# Tuning a nanobody against a helical plant protein

The target was a MATH domain-containing protein from the Brassicaceae, possibly just one domain of it. The binder was a nanobody, numbered here sequentially along its chain rather than by an antibody scheme.

Target sequence: MGLEFRAKNQHLRTACMNVLLSLIETLCQSPQELSEEDLVEADNALAYMKDAGFKVDWLKKKLEEVK

Starting nanobody: QVQLVESGGGLVQAGGSLRLSCAASGNISSLHVMGWYRQTPGSQRELVATIAALGGRYAGNTNYVDSVKGRFTISGDNAKNTVYLQMSSLKPEDTAVYYCNLFQFGRYDSGAEDYWGQGTQVTVSS

Structure prediction before any mutation:
Amino acid sequence: MGLEFRAKNQHLRTACMNVLLSLIETLCQSPQELSEEDLVEADNALAYMKDAGFKVDWLKKKLEEVK
Amino acid sequence: QVQLVESGGGLVQAGGSLRLSCAASGNISSLHVMGWYRQTPGSQRELVATIAALGGRYAGNTNYVDSVKGRFTISGDNAKNTVYLQMSSLKPEDTAVYYCNLFQFGRYDSGAEDYWGQGTQVTVSS
């Protein structure tokens, strides 16, 4: 969860998990489908999730390999 | 900003079907999650179904609460920025206000962007 949403919002955690799962699937199966704009959006999402306490460093590495 | 407009709620007999729609407009990122939540008086808003968009398509992972699996289907129409909840085999316990949600990440602050529709009433009579 994000710093300002950490204590109160299971909805936010659910949304982040859906994004995470969608990123994992696409980066592992069909990364060529992502445009440069999509990669920027993915970077923003992973930065947010890392600050919120998700363990995403491995996926950030995977995203960098696709660039 | 993002606006969400829900439609399709109403009164239906048990065993019947309804299709909810949620049309999104505004500054929508290619990476976001849309979904449906529902709430009865005196309870917390609960997840019903979500669908992720990436690369401008609603073709990613869906998620459902167990009580609706096999009965409800969430889908999206990329061209219209619209998601649907097809509800079948409706039961009286599905009676609730259904809220559309869109979640996306802000680029310039620490916050996520979290948008909610006004809610649409679904009432299932026995």
């Amino acid at each position: 969860m994000g710093l300002e949403f950490r204590a109160k919002n299971q909805h936010l955690r659910t949304a982040c998990m859906n994004v995470l799962l969608s990123l994992i699937e696409t980066l592992c199966q069909s990364p060529q489908e992502l445009s440069e704009e999509d990669l920027v959006e993915a970077d923003n999402a992973l930065a947010y999730m890392k600050d919120a306490g998700f363990k995403v460093d491995w996926l950030k590495k995977k995203l960098e390999e696709v660039k | 900003q993002v606006q969400l407009v829900e439609s399709g709620g109403g009164l239906v007999q048990a065993g019947g079907s309804l299709r909810l729609s949620c049309a999104a407009s505004g500054n929508i990122s290619s990476l976001h999650v849309m979904g449906w939540y529902r709430q009865t008086p005196g309870s917390q808003r609960e997840l019903v179904a979500t669908i992720a968009a990436l690369g401008g398509r609603y073709a990613g992972n869906t998620n459902y609460v167990d009580s609706v699996k096999g009965r409800f289907t969430i889908s999206g129409d990329n061209a219209k920025n619209t998601v649907y909840l097809q509800m079948s085999s409706l039961k009286p316990e599905d009676t609730a206000v259904y809220y559309c949600n869109l979640f996306q990440f802000g680029r310039y602050d620490s916050g996520a962007e979290d948008y909610w529709g006004q809610g649409t009433q679904v009432t299932v009579s026995s």

The starting design sat against a mostly helical surface. From CDR3, F103 rested on target L12 and A15, F105 on C16, V19, A45 and Y48, and A112 on Y48. From CDR2, L54 lay against target L23, T26 and L34, while T50 hydrogen-bonded to N18. The binder's Y37, D114 and W116 gathered around target H11, and its R57 and R107 formed salt bridges with target E33 and E41.

All structures here were computed rather than measured, so every effect on binding is a prediction. A script chose the substitutions, applying each set to the running best.

## 1. G111→F/A112→F

Introduced into this binder, G111→F/A112→F was a neutral change for predicted binding. In CDR3, F111 only grazed target Y48, as the glycine had. F112 kept the alanine's contact with Y48 and also reached L12, but the added aromatic bulk brought no net benefit. The starting design remained the running best.

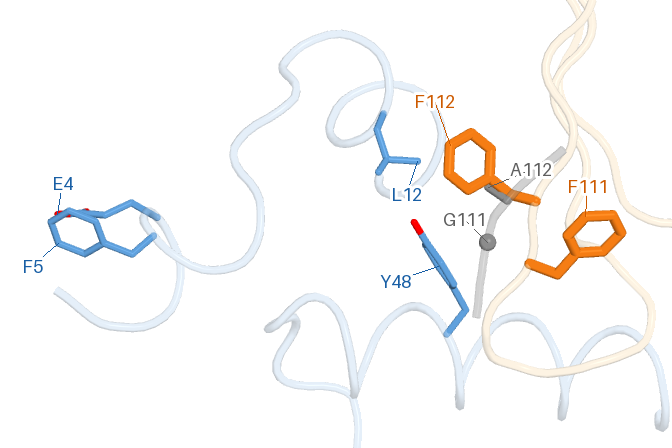
G111→F/A112→F near target L12 and Y48, with old side chains in gray, new ones in orange and target residues in blue. These views use one predicted model apiece and draw its polar contacts as dashes; a bond that most other predictions lack is treated as absent in the text.

## 2. A112→V

With A112→V included, the binder was predicted to outbind the running best. Valine packed against target Y48 just as alanine had, so there was no new partner to explain the gain. A slightly larger, branched side chain may simply have fitted the ring more snugly. This design became the running best.

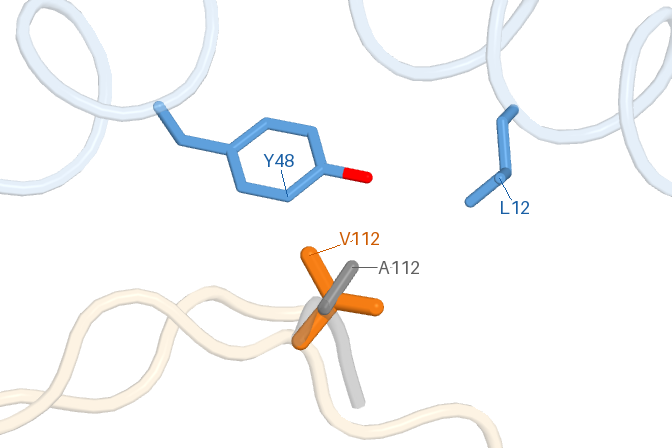
A112→V beside target L12 and Y48.

## 3. V33→I/G106→M/R107→K

V33→I/G106→M/R107→K was worth a look because it impaired modelled binding. In CDR1, I33 traded target A15 for V19 while staying on N18. In CDR3, M106 only brushed target N44. K107 kept the salt bridge that arginine now made with target E37, and added one to E41 and a backbone hydrogen bond to N44. Against those gains, binder L47 and A52 lost their packing on target T14 and N18. No single substitution could be blamed.

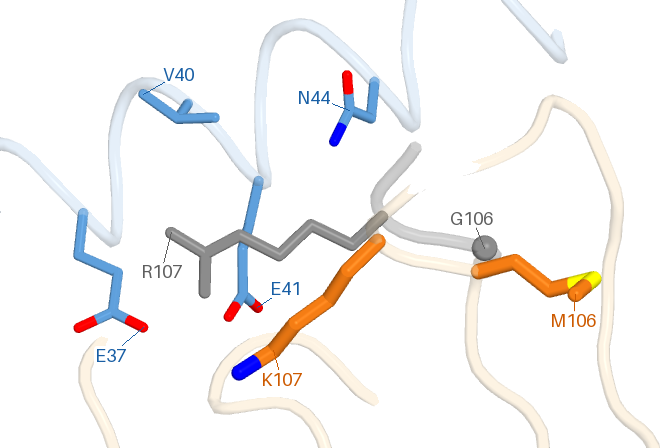
R107→K and G106→M near target E37, E41 and N44.

## 4. F103→Q/S110→R

Introducing F103→Q/S110→R lowered the predicted affinity. Glutamine left the nonpolar patch at target L12 and A15 and hydrogen-bonded to H11 instead. R110 went further than serine's light touch on target Y48, packing against A47 and forming a salt bridge with D51. Binder F105 also came off target V19. The new polar contacts plausibly failed to repay the lost hydrophobic packing.

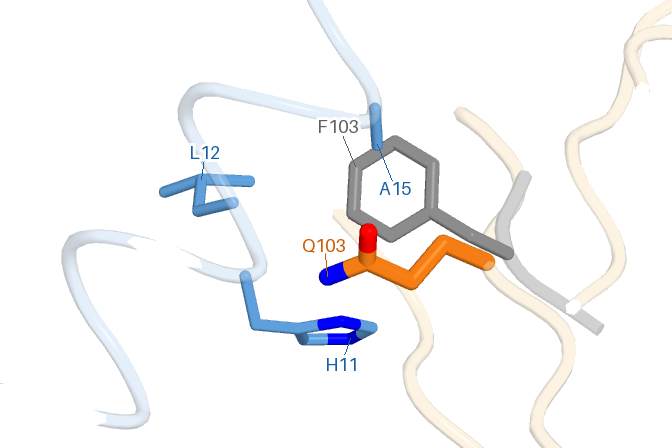
F103→Q beside target H11, L12 and A15.

## 5. L54→F/N101→D/D114→E

In this binder, L54→F/N101→D/D114→E was a setback for computed binding. F54 kept leucine's partners and extended to target D38 and A42. D101 hydrogen-bonded to target H11, which asparagine had only skimmed, and E114 kept its predecessor's bond to the same histidine. Binder L47 slipped off target T14, but otherwise the contacts offered little explanation.

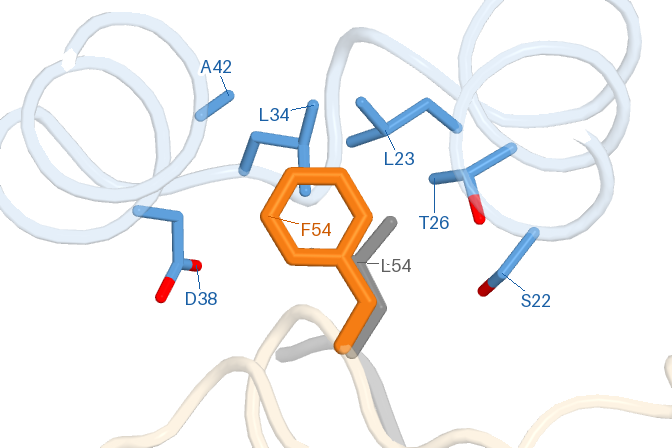
L54→F among target L23, T26, L34, D38 and A42.

## 6. F103→V/D109→S

As long as it carried F103→V/D109→S, the binder was expected to outperform the running best. Valine covered target L12 and A15 with far less bulk than phenylalanine. S109 lightly touched target N44, where aspartate had made no steady contact. In CDR1, S30 and L31 gained hydrogen bonds to target E41, although binder Y37 lost its bond to H11. A smaller side chain may have let the nanobody settle differently, and shedding a negative charge may have suited this acidic target. Both substitutions were carried forward.

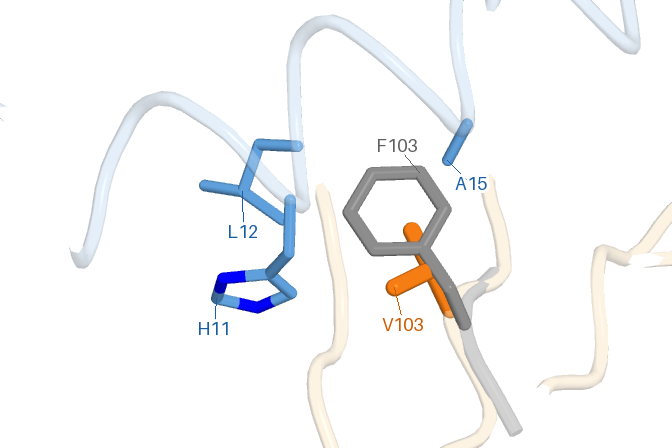
F103→V beside target H11, L12 and A15.

## 7. V103→F/G106→F/R107→H

V103→F/G106→F/R107→H deserved attention because it weakened predicted binding. Phenylalanine returned to target L12 and A15, and the hydrogen bonds from binder S30 and L31 to target E41 disappeared. F106 lacked the backbone bond that glycine had made to target N44. H107 exchanged a salt bridge with target E37 for a hydrogen bond to E41. The result fitted a preference for valine at 103 without isolating it.

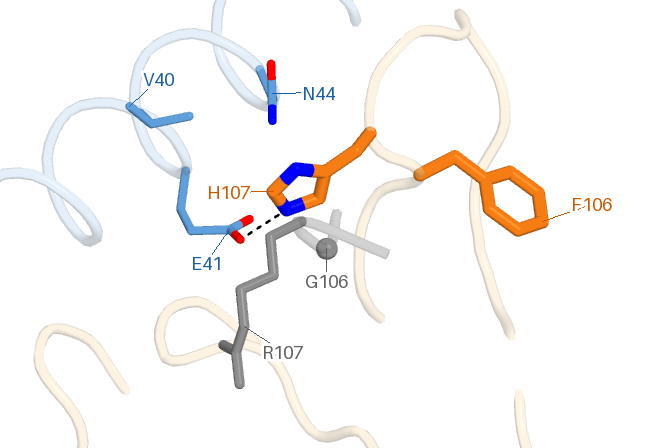
R107→H and G106→F near target V40, E41 and N44, with the old binder laid onto the new pose.

## 8. F105→E

Introducing F105→E sharply lowered the predicted affinity, and the complex could no longer be modelled with confidence. The phenylalanine had bridged target C16 and V19 on one side and A45 and Y48 on the other. Glutamate would probably pay heavily to bury its charge in that largely nonpolar site. As a lone substitution, this was good evidence that F105 anchored the interface.

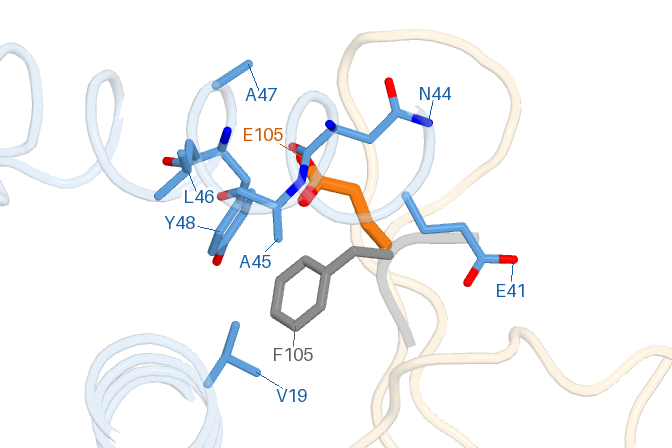
F105→E near target V19, A45 and Y48, with the variant laid onto the earlier design's pose.

## 9. A53→S/Q104→D/S110→P

Brought into this binder, A53→S/Q104→D/S110→P was an improvement for modelled binding. None of these positions, one in CDR2 and two in CDR3, touched the target steadily before or after. The visible gain was that binder F105 now also packed against target A15. Proline restricts the backbone and might have steadied CDR3, but the contacts could not show which substitution mattered. All three joined the running best.

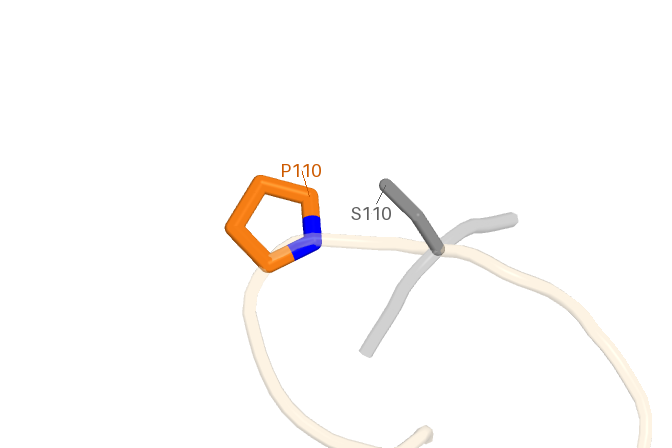
S110→P, with the old binder laid onto the new pose and no target residue close enough to be drawn.

## 10. G55→R

With G55→R in place, the binder was predicted to fall far short of the running best. This CDR2 glycine had only grazed target D38. Arginine packed against E33, L34 and D38 and formed a salt bridge with E33, but the neighbouring binder L54 lost target L34. The loop may have needed glycine's small size or backbone freedom more than it needed a charge pair.

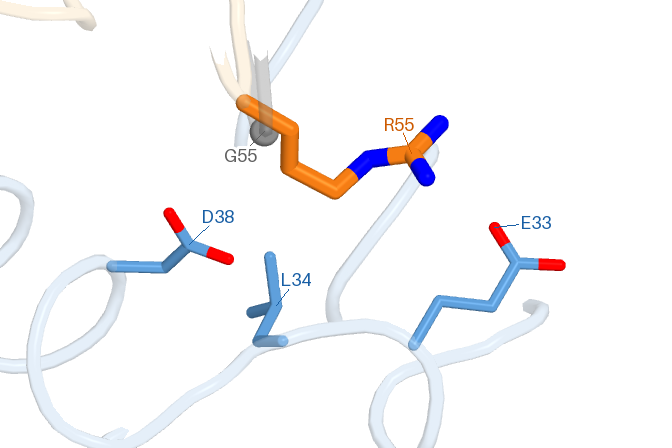
G55→R against target E33, L34 and D38.

## 11. T50→L/G55→E/G106→K

T50→L/G55→E/G106→K was notable because it severely impaired computed binding. The nanobody took a different pose, with L50 on target A15, C16 and V19 and threonine's hydrogen bond to N18 gone. E55 put a negative charge near target D38, and K106 lost the backbone bond to target N44. Any of these could have contributed.

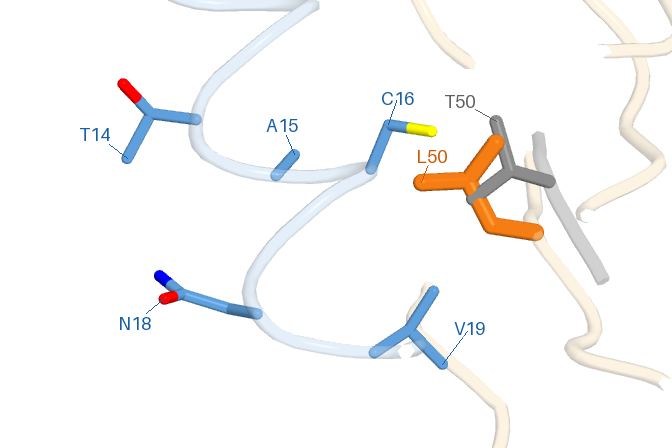
T50→L near target A15, C16, N18 and V19.

## 12. Y108→N/D114→E

Introducing Y108→N/D114→E reduced the expected affinity. In CDR3, N108 gave up tyrosine's faint contact with target N44, and binder G106 lost its backbone bond to that residue. E114 still hydrogen-bonded to target H11 but no longer packed against L12. The shorter aspartate may have fitted this corner better, though it was never replaced alone.

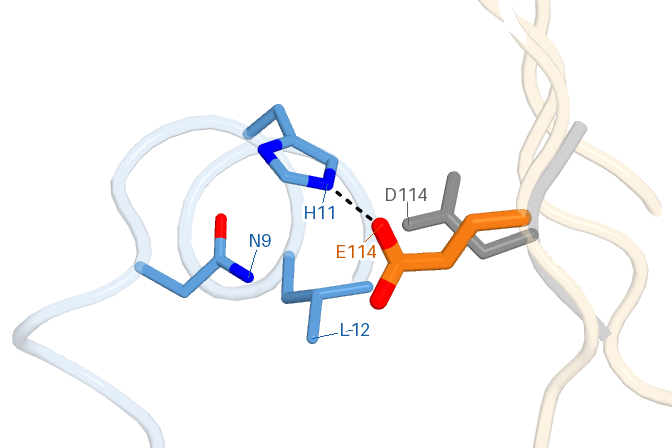
D114→E near target N9, H11 and L12.

## 13. N101→L/G111→F

Added to this binder, N101→L/G111→F was a setback for predicted binding. L101 packed against target H11 more fully than asparagine had, while F111 made no steady contact. Elsewhere, binder F105 lost target Y48 and V33 lost N18, although R107 gained contacts with E41 and N44. Loosening the phenylalanine anchor may have outweighed the additions.

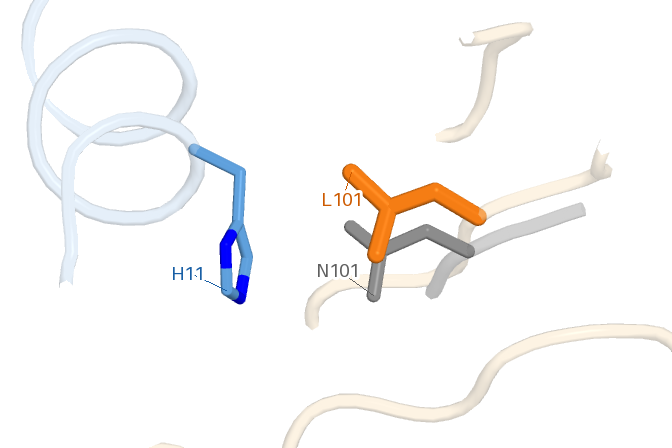
N101→L beside target H11.

## 14. L54→T/D114→R

As long as L54→T/D114→R was included, the binder was expected to underperform the running best. Threonine hydrogen-bonded to target S22 and stayed on T26, but gave up leucine's packing on L23 and L34. R114 lost the hydrogen bond to target H11 and merely skimmed N9 and L12. Both substitutions thinned out established contacts, so either could have been responsible.

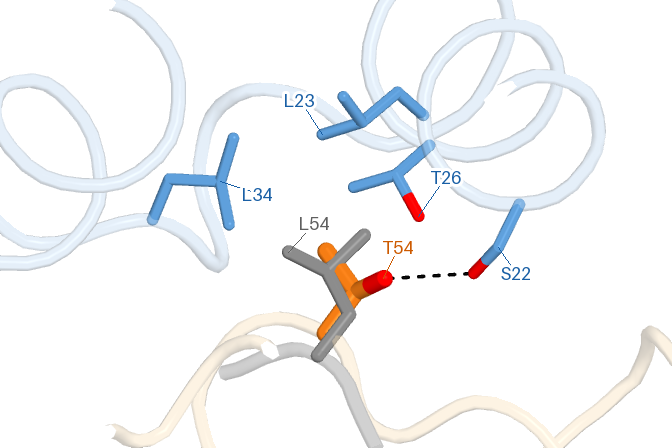
L54→T near target S22, L23, T26 and L34.

## 15. V33→E/G55→Q/G111→L

V33→E/G55→Q/G111→L merited a look because it greatly weakened modelled binding. E33 on the binder kept valine's partners, target A15 and N18, and added a hydrogen bond to N18. L111, like glycine, only brushed target Y48. Q55 packed against target E33, L34 and D38 and bonded to the backbone of E33, while binder L54 again lost L34. That echo of G55→R pointed to position 55, though placing a charge beside target A15 may also have hurt.

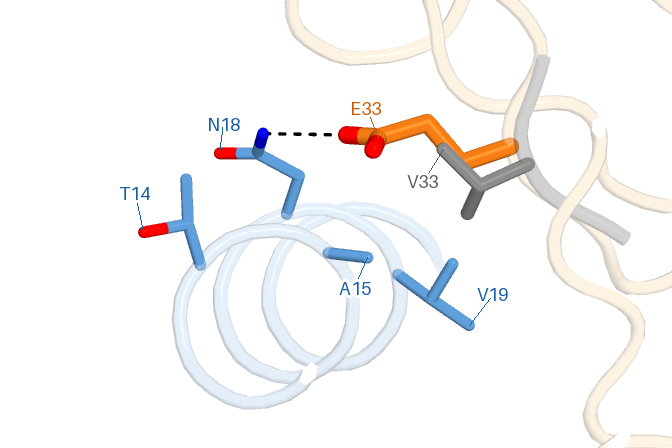
V33→E near target A15, N18 and V19.

## 16. A52→R

Introducing A52→R cut the predicted affinity steeply. This CDR2 alanine had packed against target N18. Arginine kept that contact and added packing and a hydrogen bond with S22, but binder N61 lost its backbone bond to N18. There was probably too little room here for a long, charged side chain.

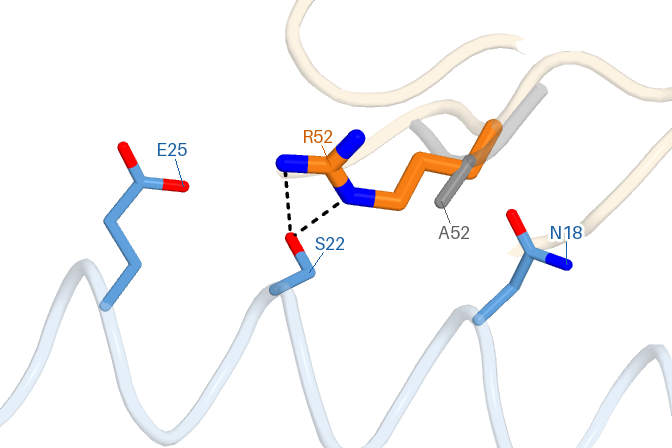
A52→R beside target N18, S22 and E25.

## What this target wants

The best design overall was design 9, which carried A53→S/F103→V/Q104→D/D109→S/S110→P/A112→V. It had a confidently modelled interface and was predicted to bind far better than the start.

Final nanobody: QVQLVESGGGLVQAGGSLRLSCAASGNISSLHVMGWYRQTPGSQRELVATIASLGGRYAGNTNYVDSVKGRFTISGDNAKNTVYLQMSSLKPEDTAVYYCNLVDFGRYSPGVEDYWGQGTQVTVSS

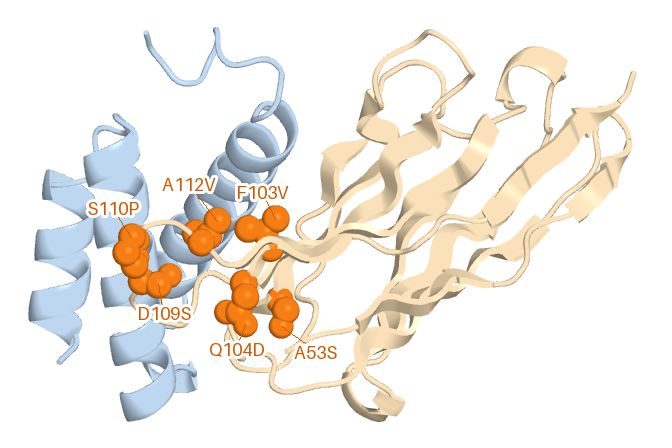
The final complex, with the target in pale blue, the binder in pale orange and the side chains that differ from the start as orange spheres.

The predictions favor a hydrophobic centre on the binder: phenylalanine at 105 among target A15, C16, V19, A45 and Y48, supported by compact valines at 103, on L12 and A15, and at 112, on Y48. Leucine at 54 covers a second patch around target L23, T26 and L34.

Around that centre, they favor keeping the binder's short polar links: T50 and the N61 backbone to target N18, D114 to H11, the S30 and L31 backbones to E41, and the G106 backbone to N44. This evidence is softer, since none of those residues was changed alone.

They weigh most clearly against a negative charge at binder position 105 and against bulk at 52 and 55, where alanine and glycine fared best. Extra salt bridges and hydrogen bonds often appeared in designs predicted to bind less well, so a new contact is best judged alongside whatever it displaces.